# Substitutions in a minibinder against a Rieske domain-containing protein

The target was a Rieske domain-containing protein from unclassified Euryarchaeota.

Target sequence: MTSTTEVGLGGVDEFPEGEMRHVEHMGYDLLLVKLGGRFYALDDACTVSWAMLSEGALDPEGRAVVCTQCKSAFDLETGKPKSGPAKFPLTVYETHVVGGEVIVNFVY

Starting binder sequence: SEEEERRRALERIVEMFRKMVEMFRRKLERIREYAREEGEEEAEVAFRMELNKLEEAMNRVYYIEREGFRSREAEEIKRSLDELIEEVKRSLQ

All structures and binding effects here were predicted by computation, and experiments might show something different.

Round 1. With tryptophan in place of the binder's Tyr34 and glutamine in place of Val45, predicted binding fell sharply. Both original residues had rested against target Met26, and Val45 also against target Tyr108. The variant could not be placed reliably on the target, so its contacts offered no explanation. The starting sequence remained the working design.

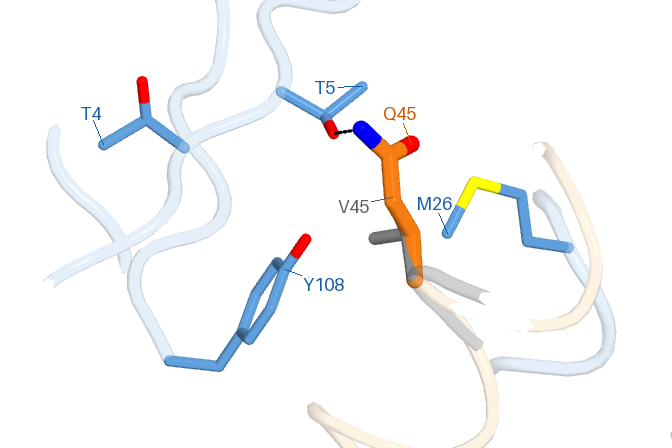
Glutamine (orange) in place of Val45 (gray), with target Thr5, Met26 and Tyr108 (blue). In every panel, a dashed line is a polar contact in that particular model; a bond that most other predictions lack is treated as absent in the text.

Round 2. Leucine went in place of Glu50 and methionine in place of Arg60; predicted affinity increased greatly. Position 50 kept its backbone hydrogen bond to target Tyr28 but lost the side-chain one. Position 60 still touched target Phe88 but no longer bonded to the backbone of target Pro89. Binder Lys27 gained a bond to the backbone of target Gly27, though these changes did not readily explain so large a gain. Both substitutions were carried forward.

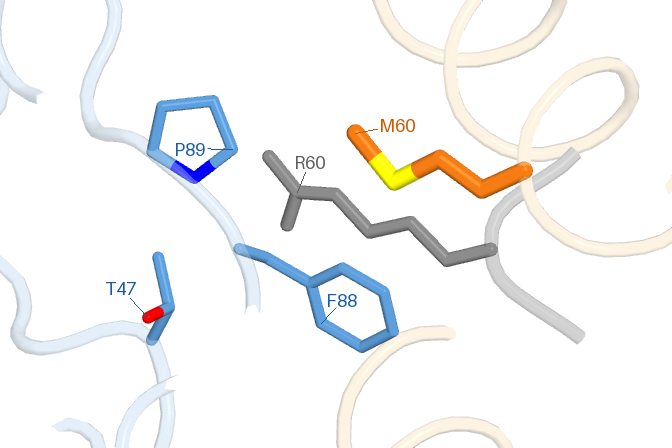
Methionine in place of Arg60, with target Thr47, Phe88 and Pro89.

Round 3. Compared with the working design, the binder carrying leucine in place of Met23 showed a large loss of predicted affinity and was set aside. Both side chains lay against target Trp50, so the contacts left the loss unexplained. Perhaps the shorter, branched leucine fitted the ring less well.

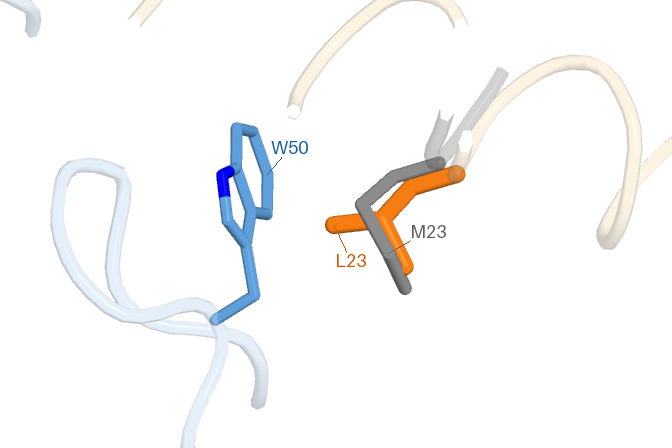
Leucine in place of Met23, with target Trp50.

Round 4. With isoleucine in place of Phe17, valine in place of Met23 and lysine in place of Tyr34, modelled binding dropped steeply. The original residues had touched target Phe88, Trp50 and Met26, respectively. No dependable complex emerged to show which change mattered, and none was kept.

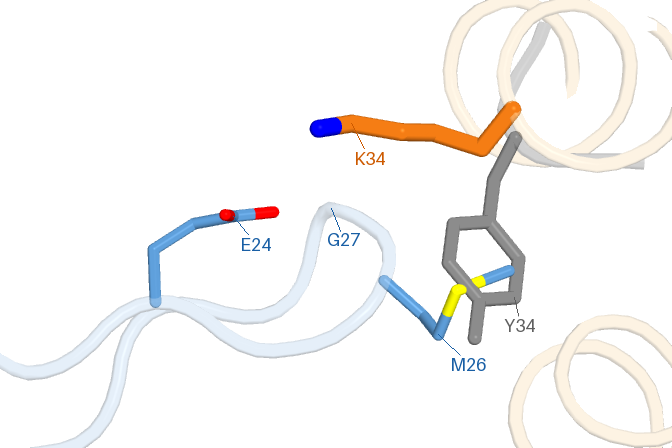
Lysine in place of Tyr34, with target Glu24, Met26 and Gly27.

Round 5. The binder received threonine in place of Met20 and leucine in place of Tyr34; computed affinity decreased greatly, and the pair was dropped. Met20 had contacted target Trp50 and Phe88, and Tyr34 target Met26. Smaller side chains may have covered these nonpolar surfaces poorly, but the variant's placement was uncertain.

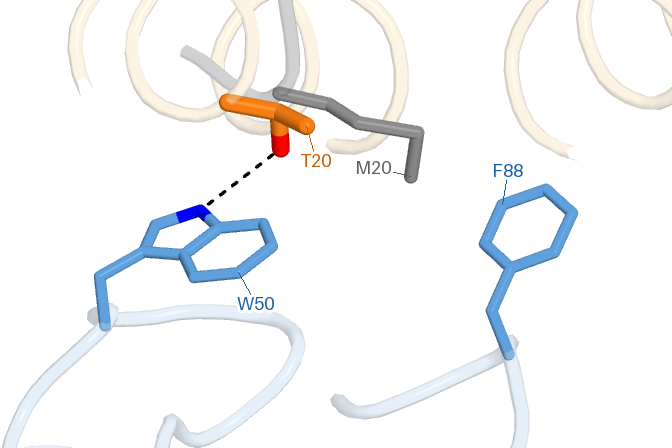
Threonine in place of Met20, with target Trp50 and Phe88.

Round 6. The binder carrying tryptophan in place of Ala46 showed a large loss of predicted affinity and was discarded. Tryptophan kept alanine's backbone hydrogen bond to target Tyr28 and added contacts with target Thr5, Val7, His25, Met26, Tyr28 and Phe106. However, binder Arg30 lost its bonds to target Gly27 and Asp29, and binder Val45 left target Met26. The bulky ring probably made its contacts at the expense of the surrounding fit.

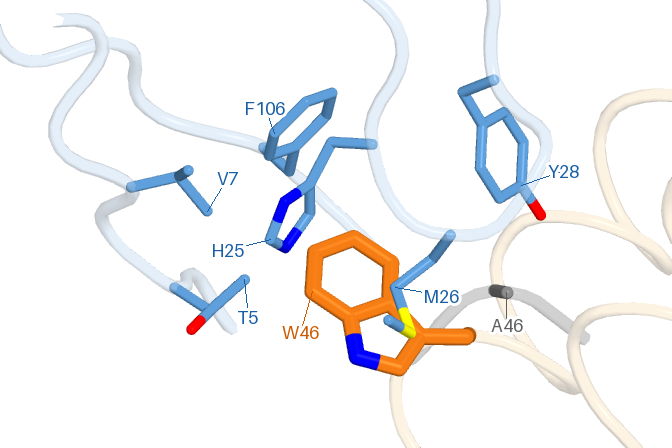
Tryptophan in place of Ala46, with target His25, Met26, Tyr28 and Phe106.

Round 7. With phenylalanine in place of Met20 and valine in place of Leu50, expected binding went far down, and neither was kept. Met20 had lain against target Trp50 and Phe88, while the backbone of Leu50 had bonded to target Tyr28. The new complex was too uncertain to interpret.

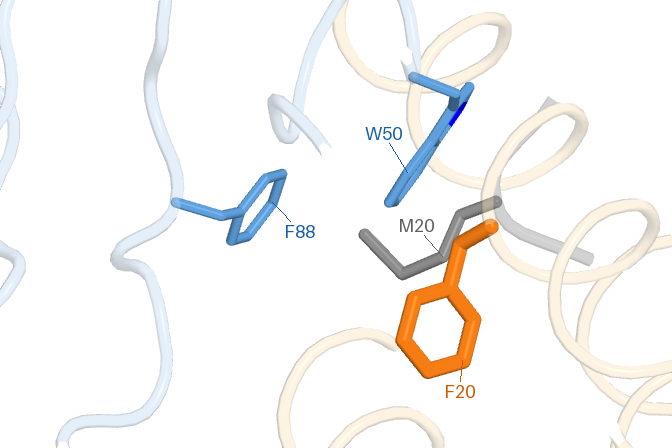
Phenylalanine in place of Met20, with target Trp50 and Phe88.

Round 8. Tyrosine went in place of Met23; predicted affinity increased greatly, and this variant became the working design. Tyrosine kept the contact with target Trp50 and also reached target Ala45. Binder Met16, Lys19 and Phe24 gained contacts with target Val48, Ser49 and Trp50, respectively, although binder Phe17 left target Phe88. The broad aromatic ring probably seated the first helix better against this target loop.

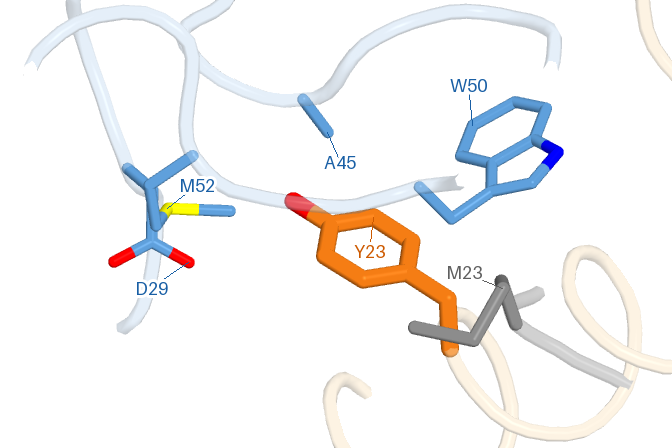
Tyrosine in place of Met23, with target Asp29, Ala45, Trp50 and Met52.

Round 9. Against the working design, the binder carrying tyrosine in place of Ala46 and valine in place of Arg48 showed a loss of computed affinity and was not retained. Position 48 still touched target Tyr108. The tyrosine hydrogen-bonded to target His25 and met target Met26 and Tyr28, but binder Val45 again lost target Met26, suggesting crowding as in round 6.

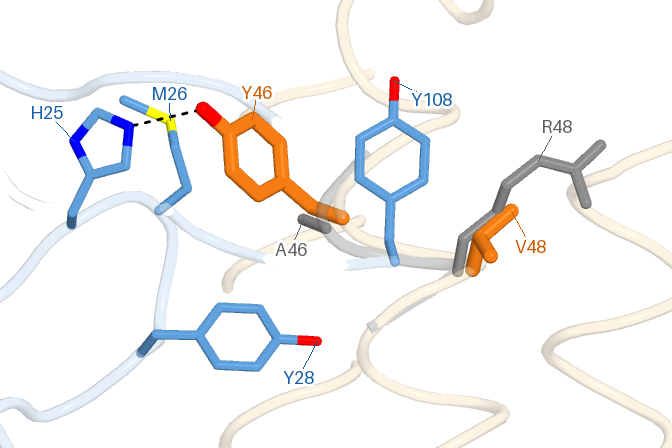
Tyrosine in place of Ala46 and valine in place of Arg48, with target His25, Met26, Tyr28 and Tyr108.

Round 10. With aspartate in place of Phe24, phenylalanine in place of Lys27 and serine in place of Met60, predicted binding fell sharply. Position 24 lost target Trp50, and position 27 lost its hydrogen bond to target Gly27 and salt bridge to target Asp29. Serine only grazed target Phe88, which binder Tyr63 and Ile64 also left. Any of these losses could have contributed, and the working design stood.

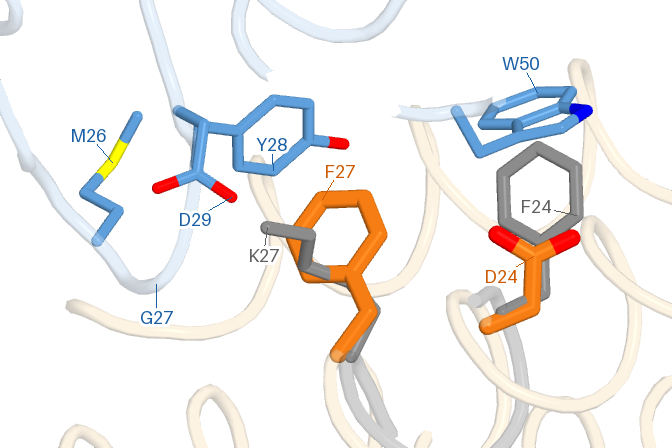
Phenylalanine in place of Lys27 and aspartate in place of Phe24, with target Gly27, Tyr28, Asp29 and Trp50.

Round 11. The binder received arginine in place of Tyr23 and threonine in place of Arg30; modelled affinity decreased greatly, and both were dropped. They removed the ring that had met target Ala45 and Trp50 and the charge that had paired with target Glu24. No trustworthy structure was obtained to separate the effects.

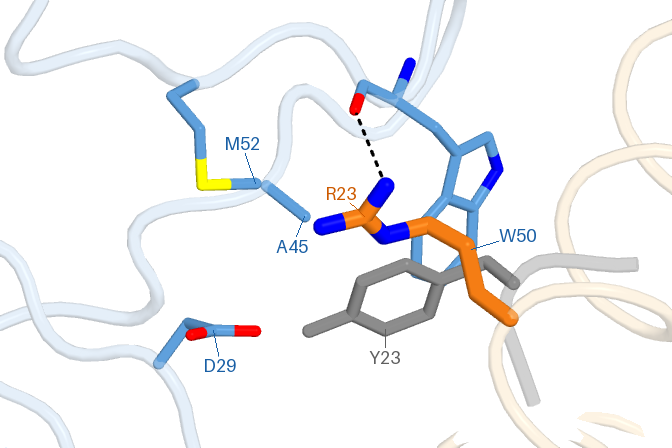
Arginine in place of Tyr23, with target Asp29, Ala45 and Trp50.

Round 12. The binder carrying lysine in place of Met16 and phenylalanine in place of Met60 showed a large loss of predicted affinity and was set aside. Position 16 traded its contacts with target Val48 and Trp50 for a hydrogen bond to the backbone of target Pro85, and binder Lys19 left target Ser49 and Trp50. Phenylalanine touched target Phe88, but binder Ile64 no longer did. Either disturbance might have been responsible.

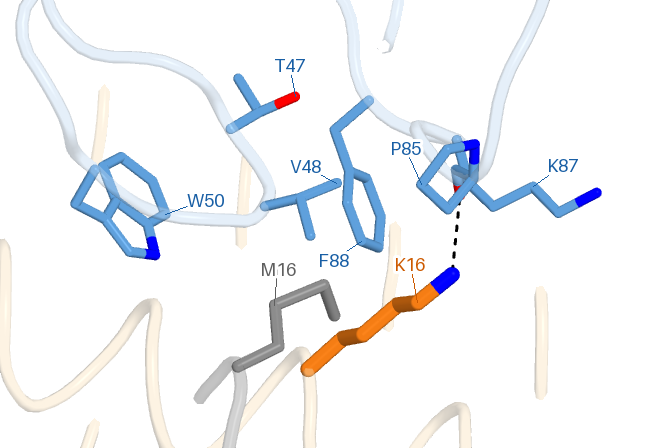
Lysine in place of Met16, with target Val48, Trp50, Pro85 and Phe88.

Round 13. With leucine in place of Tyr23 and methionine in place of Leu50, computed binding dropped steeply, and neither was kept. Position 50 made the same backbone bond as before. Leucine touched target Trp50 but missed target Ala45, and the contacts that binder Lys19 and Phe24 had gained in round 8 disappeared. Together with round 3, this pointed to position 23 as the likelier cause.

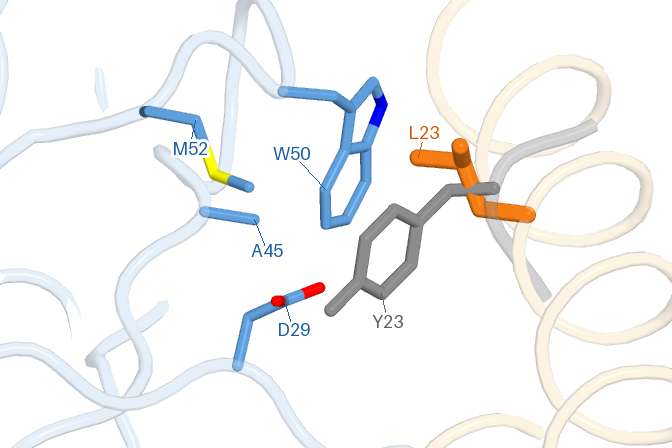
Leucine in place of Tyr23, with target Asp29, Ala45 and Trp50.

Round 14. Arginine went in place of Lys27 and glutamate in place of Leu50; predicted affinity increased, and both entered the working design. Glutamate restored the side-chain hydrogen bond to target Tyr28. Arginine lay against target Gly27 and Tyr28 without lysine's polar bonds, while binder Arg30 regained its bond to the backbone of target Gly27. Neither substitution was tested alone.

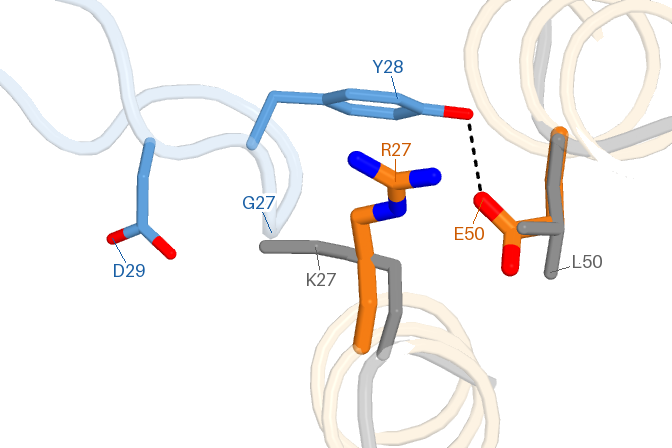
Arginine in place of Lys27 and glutamate in place of Leu50, with target Gly27, Tyr28 and Asp29.

Round 15. The binder carrying valine in place of Met20, glutamine in place of Arg30 and histidine in place of Glu56 showed a large loss of expected affinity and was discarded. Its position on the target was unresolved. Glu56 had only brushed target Thr91, so likelier causes were shortening the side chain at target Trp50 or removing the salt bridges to target Glu24 and Asp29.

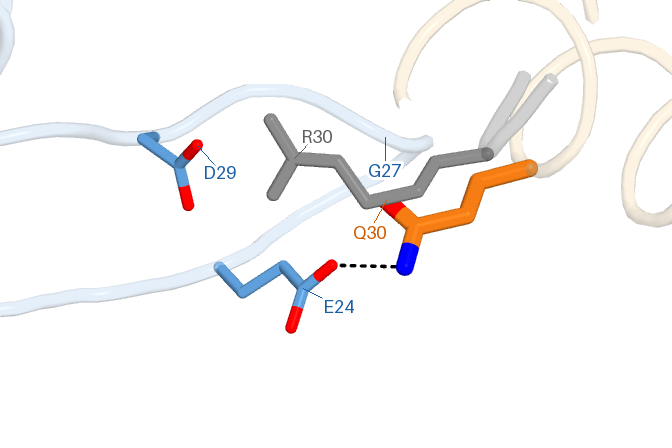
Glutamine in place of Arg30, with target Glu24, Gly27 and Asp29.

Round 16. With alanine in place of Lys53 and glutamine in place of Met60, predicted binding stayed about level, and the working design was unchanged. Glutamine still touched target Phe88. Alanine gave up a salt bridge to target Asp43 and hydrogen bonds to target Thr91 and Tyr93. Such bonds compete with water and may have been worth little, unless glutamine offset their loss.

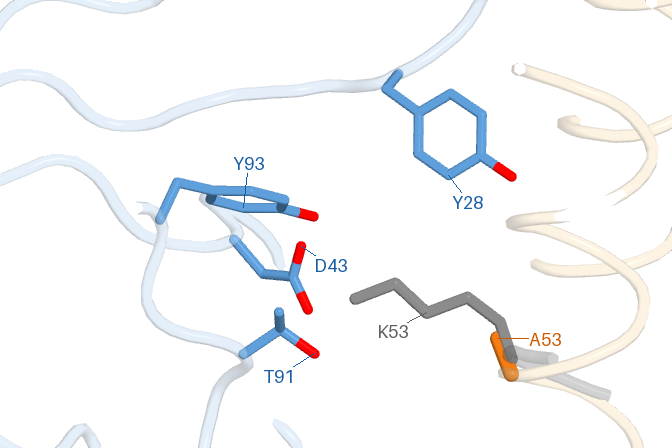
Alanine in place of Lys53, with target Tyr28, Asp43, Thr91 and Tyr93.

Round 17. The binder received serine in place of Met16, arginine in place of Met60 and isoleucine in place of Ala74; modelled affinity increased, and all were carried forward. Serine stayed against target Val48 and hydrogen-bonded to its backbone, while its own backbone bonded to target Trp50. Arginine kept target Phe88 and recovered the bond to the backbone of target Pro89. Isoleucine, on the third helix, made no lasting target contact. The added bonds plausibly helped, though no substitution was isolated.

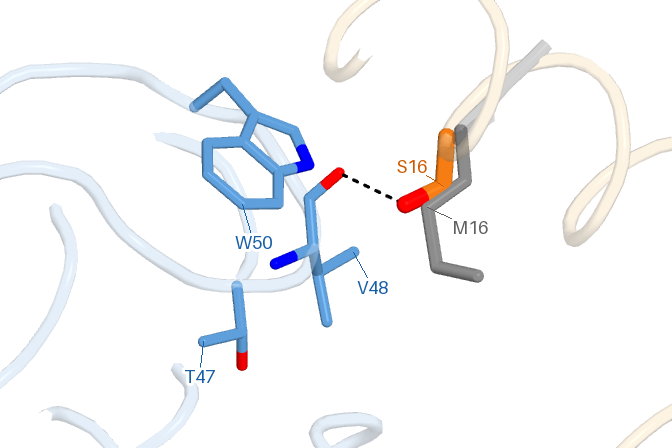
Serine in place of Met16, with target Thr47, Val48 and Trp50.

Round 18. Compared with the working design, the binder carrying glutamine in place of Lys19, valine in place of Met20 and isoleucine in place of Tyr34 showed a large loss of predicted affinity and was dropped. Positions 19 and 20 still met target Trp50, and position 34 target Met26, but position 19 lost target Ser49. Binder Ser16 and Arg30 lost their bonds to target Trp50 and Gly27, respectively, suggesting a poorer fit along the first helix.

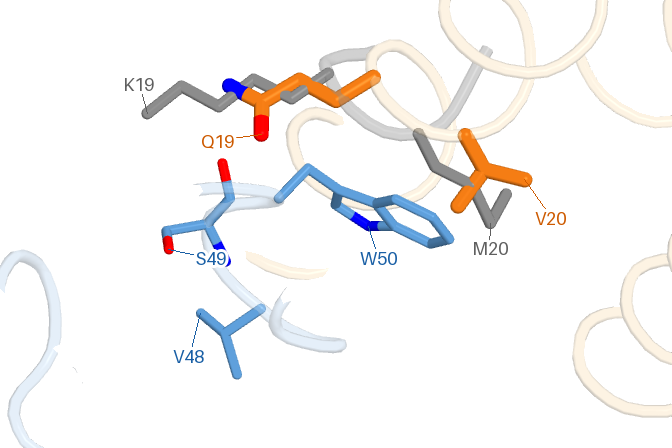
Glutamine in place of Lys19 and valine in place of Met20, with target Val48, Ser49 and Trp50.

Round 19. With glutamate in place of Arg27 and threonine in place of Glu56, computed binding hardly moved, and neither was adopted. Position 27 kept target Tyr28 but left target Gly27, position 56 lost its faint contact with target Thr91, and binder Lys53 lost its bonds to target Thr91 and Tyr93. A positive charge at position 27 thus appeared dispensable.

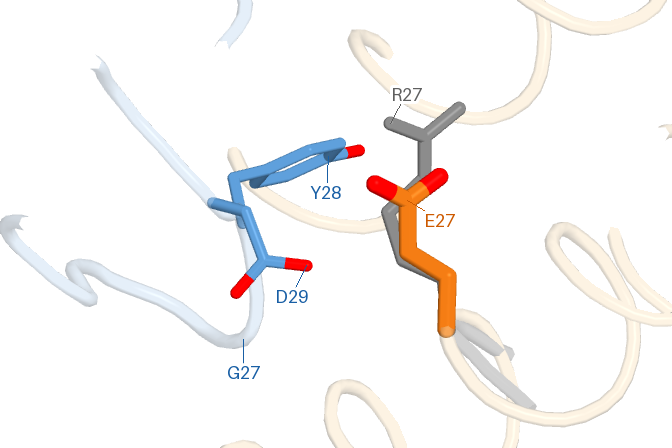
Glutamate in place of Arg27, with target Gly27, Tyr28 and Asp29.

The best design overall came from round 17. Its interface was modelled with confidence, and its predicted binding was far stronger than the start's. It carried serine in place of Met16, tyrosine in place of Met23, arginine in place of Lys27 and isoleucine in place of Ala74. Both substitutions from round 2 had been reversed, so their value may have depended on the surrounding sequence.

Final binder sequence: SEEEERRRALERIVESFRKMVEYFRRRLERIREYAREEGEEEAEVAFRMELNKLEEAMNRVYYIEREGFRSREIEEIKRSLDELIEEVKRSLQ

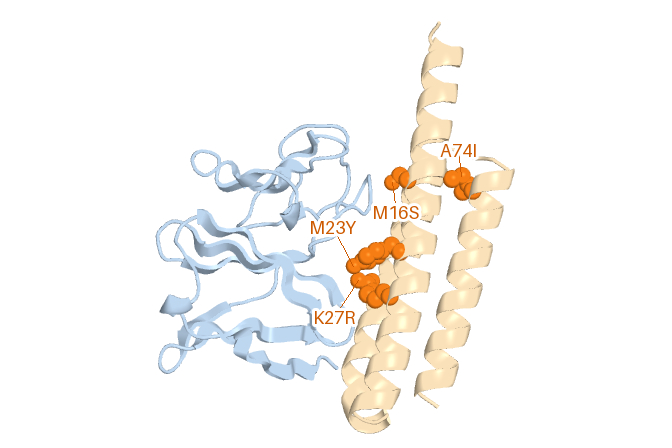
The final complex, with the target pale blue, the binder pale orange and side chains that differ from the start as orange spheres.

The predictions most clearly favored tyrosine at binder position 23, against target Ala45 and Trp50; in the final model it also hydrogen-bonded to target Asp29. Along the same target loop, the favored binder had a small hydrogen-bonding serine at 16, lysine at 19 and flexible methionine at 20. It paired Arg30 with the target's acidic Glu24 and Asp29, and covered target Met26, Tyr28 and Tyr108 with Ile31, Tyr34, Val45, a small Ala46 and Met49. At target Phe88, the predictions favored a long, flexible side chain at binder position 60, supported by Tyr63 and Ile64. Binder positions 27, 50 and 53 appeared more tolerant.

The predictions disfavored leucine at binder position 23 and large rings at 46, even when those rings added contacts. Every variant that replaced binder Met20, Arg30 or Tyr34 also fared far worse, which argued for keeping them, although each was changed only alongside other residues.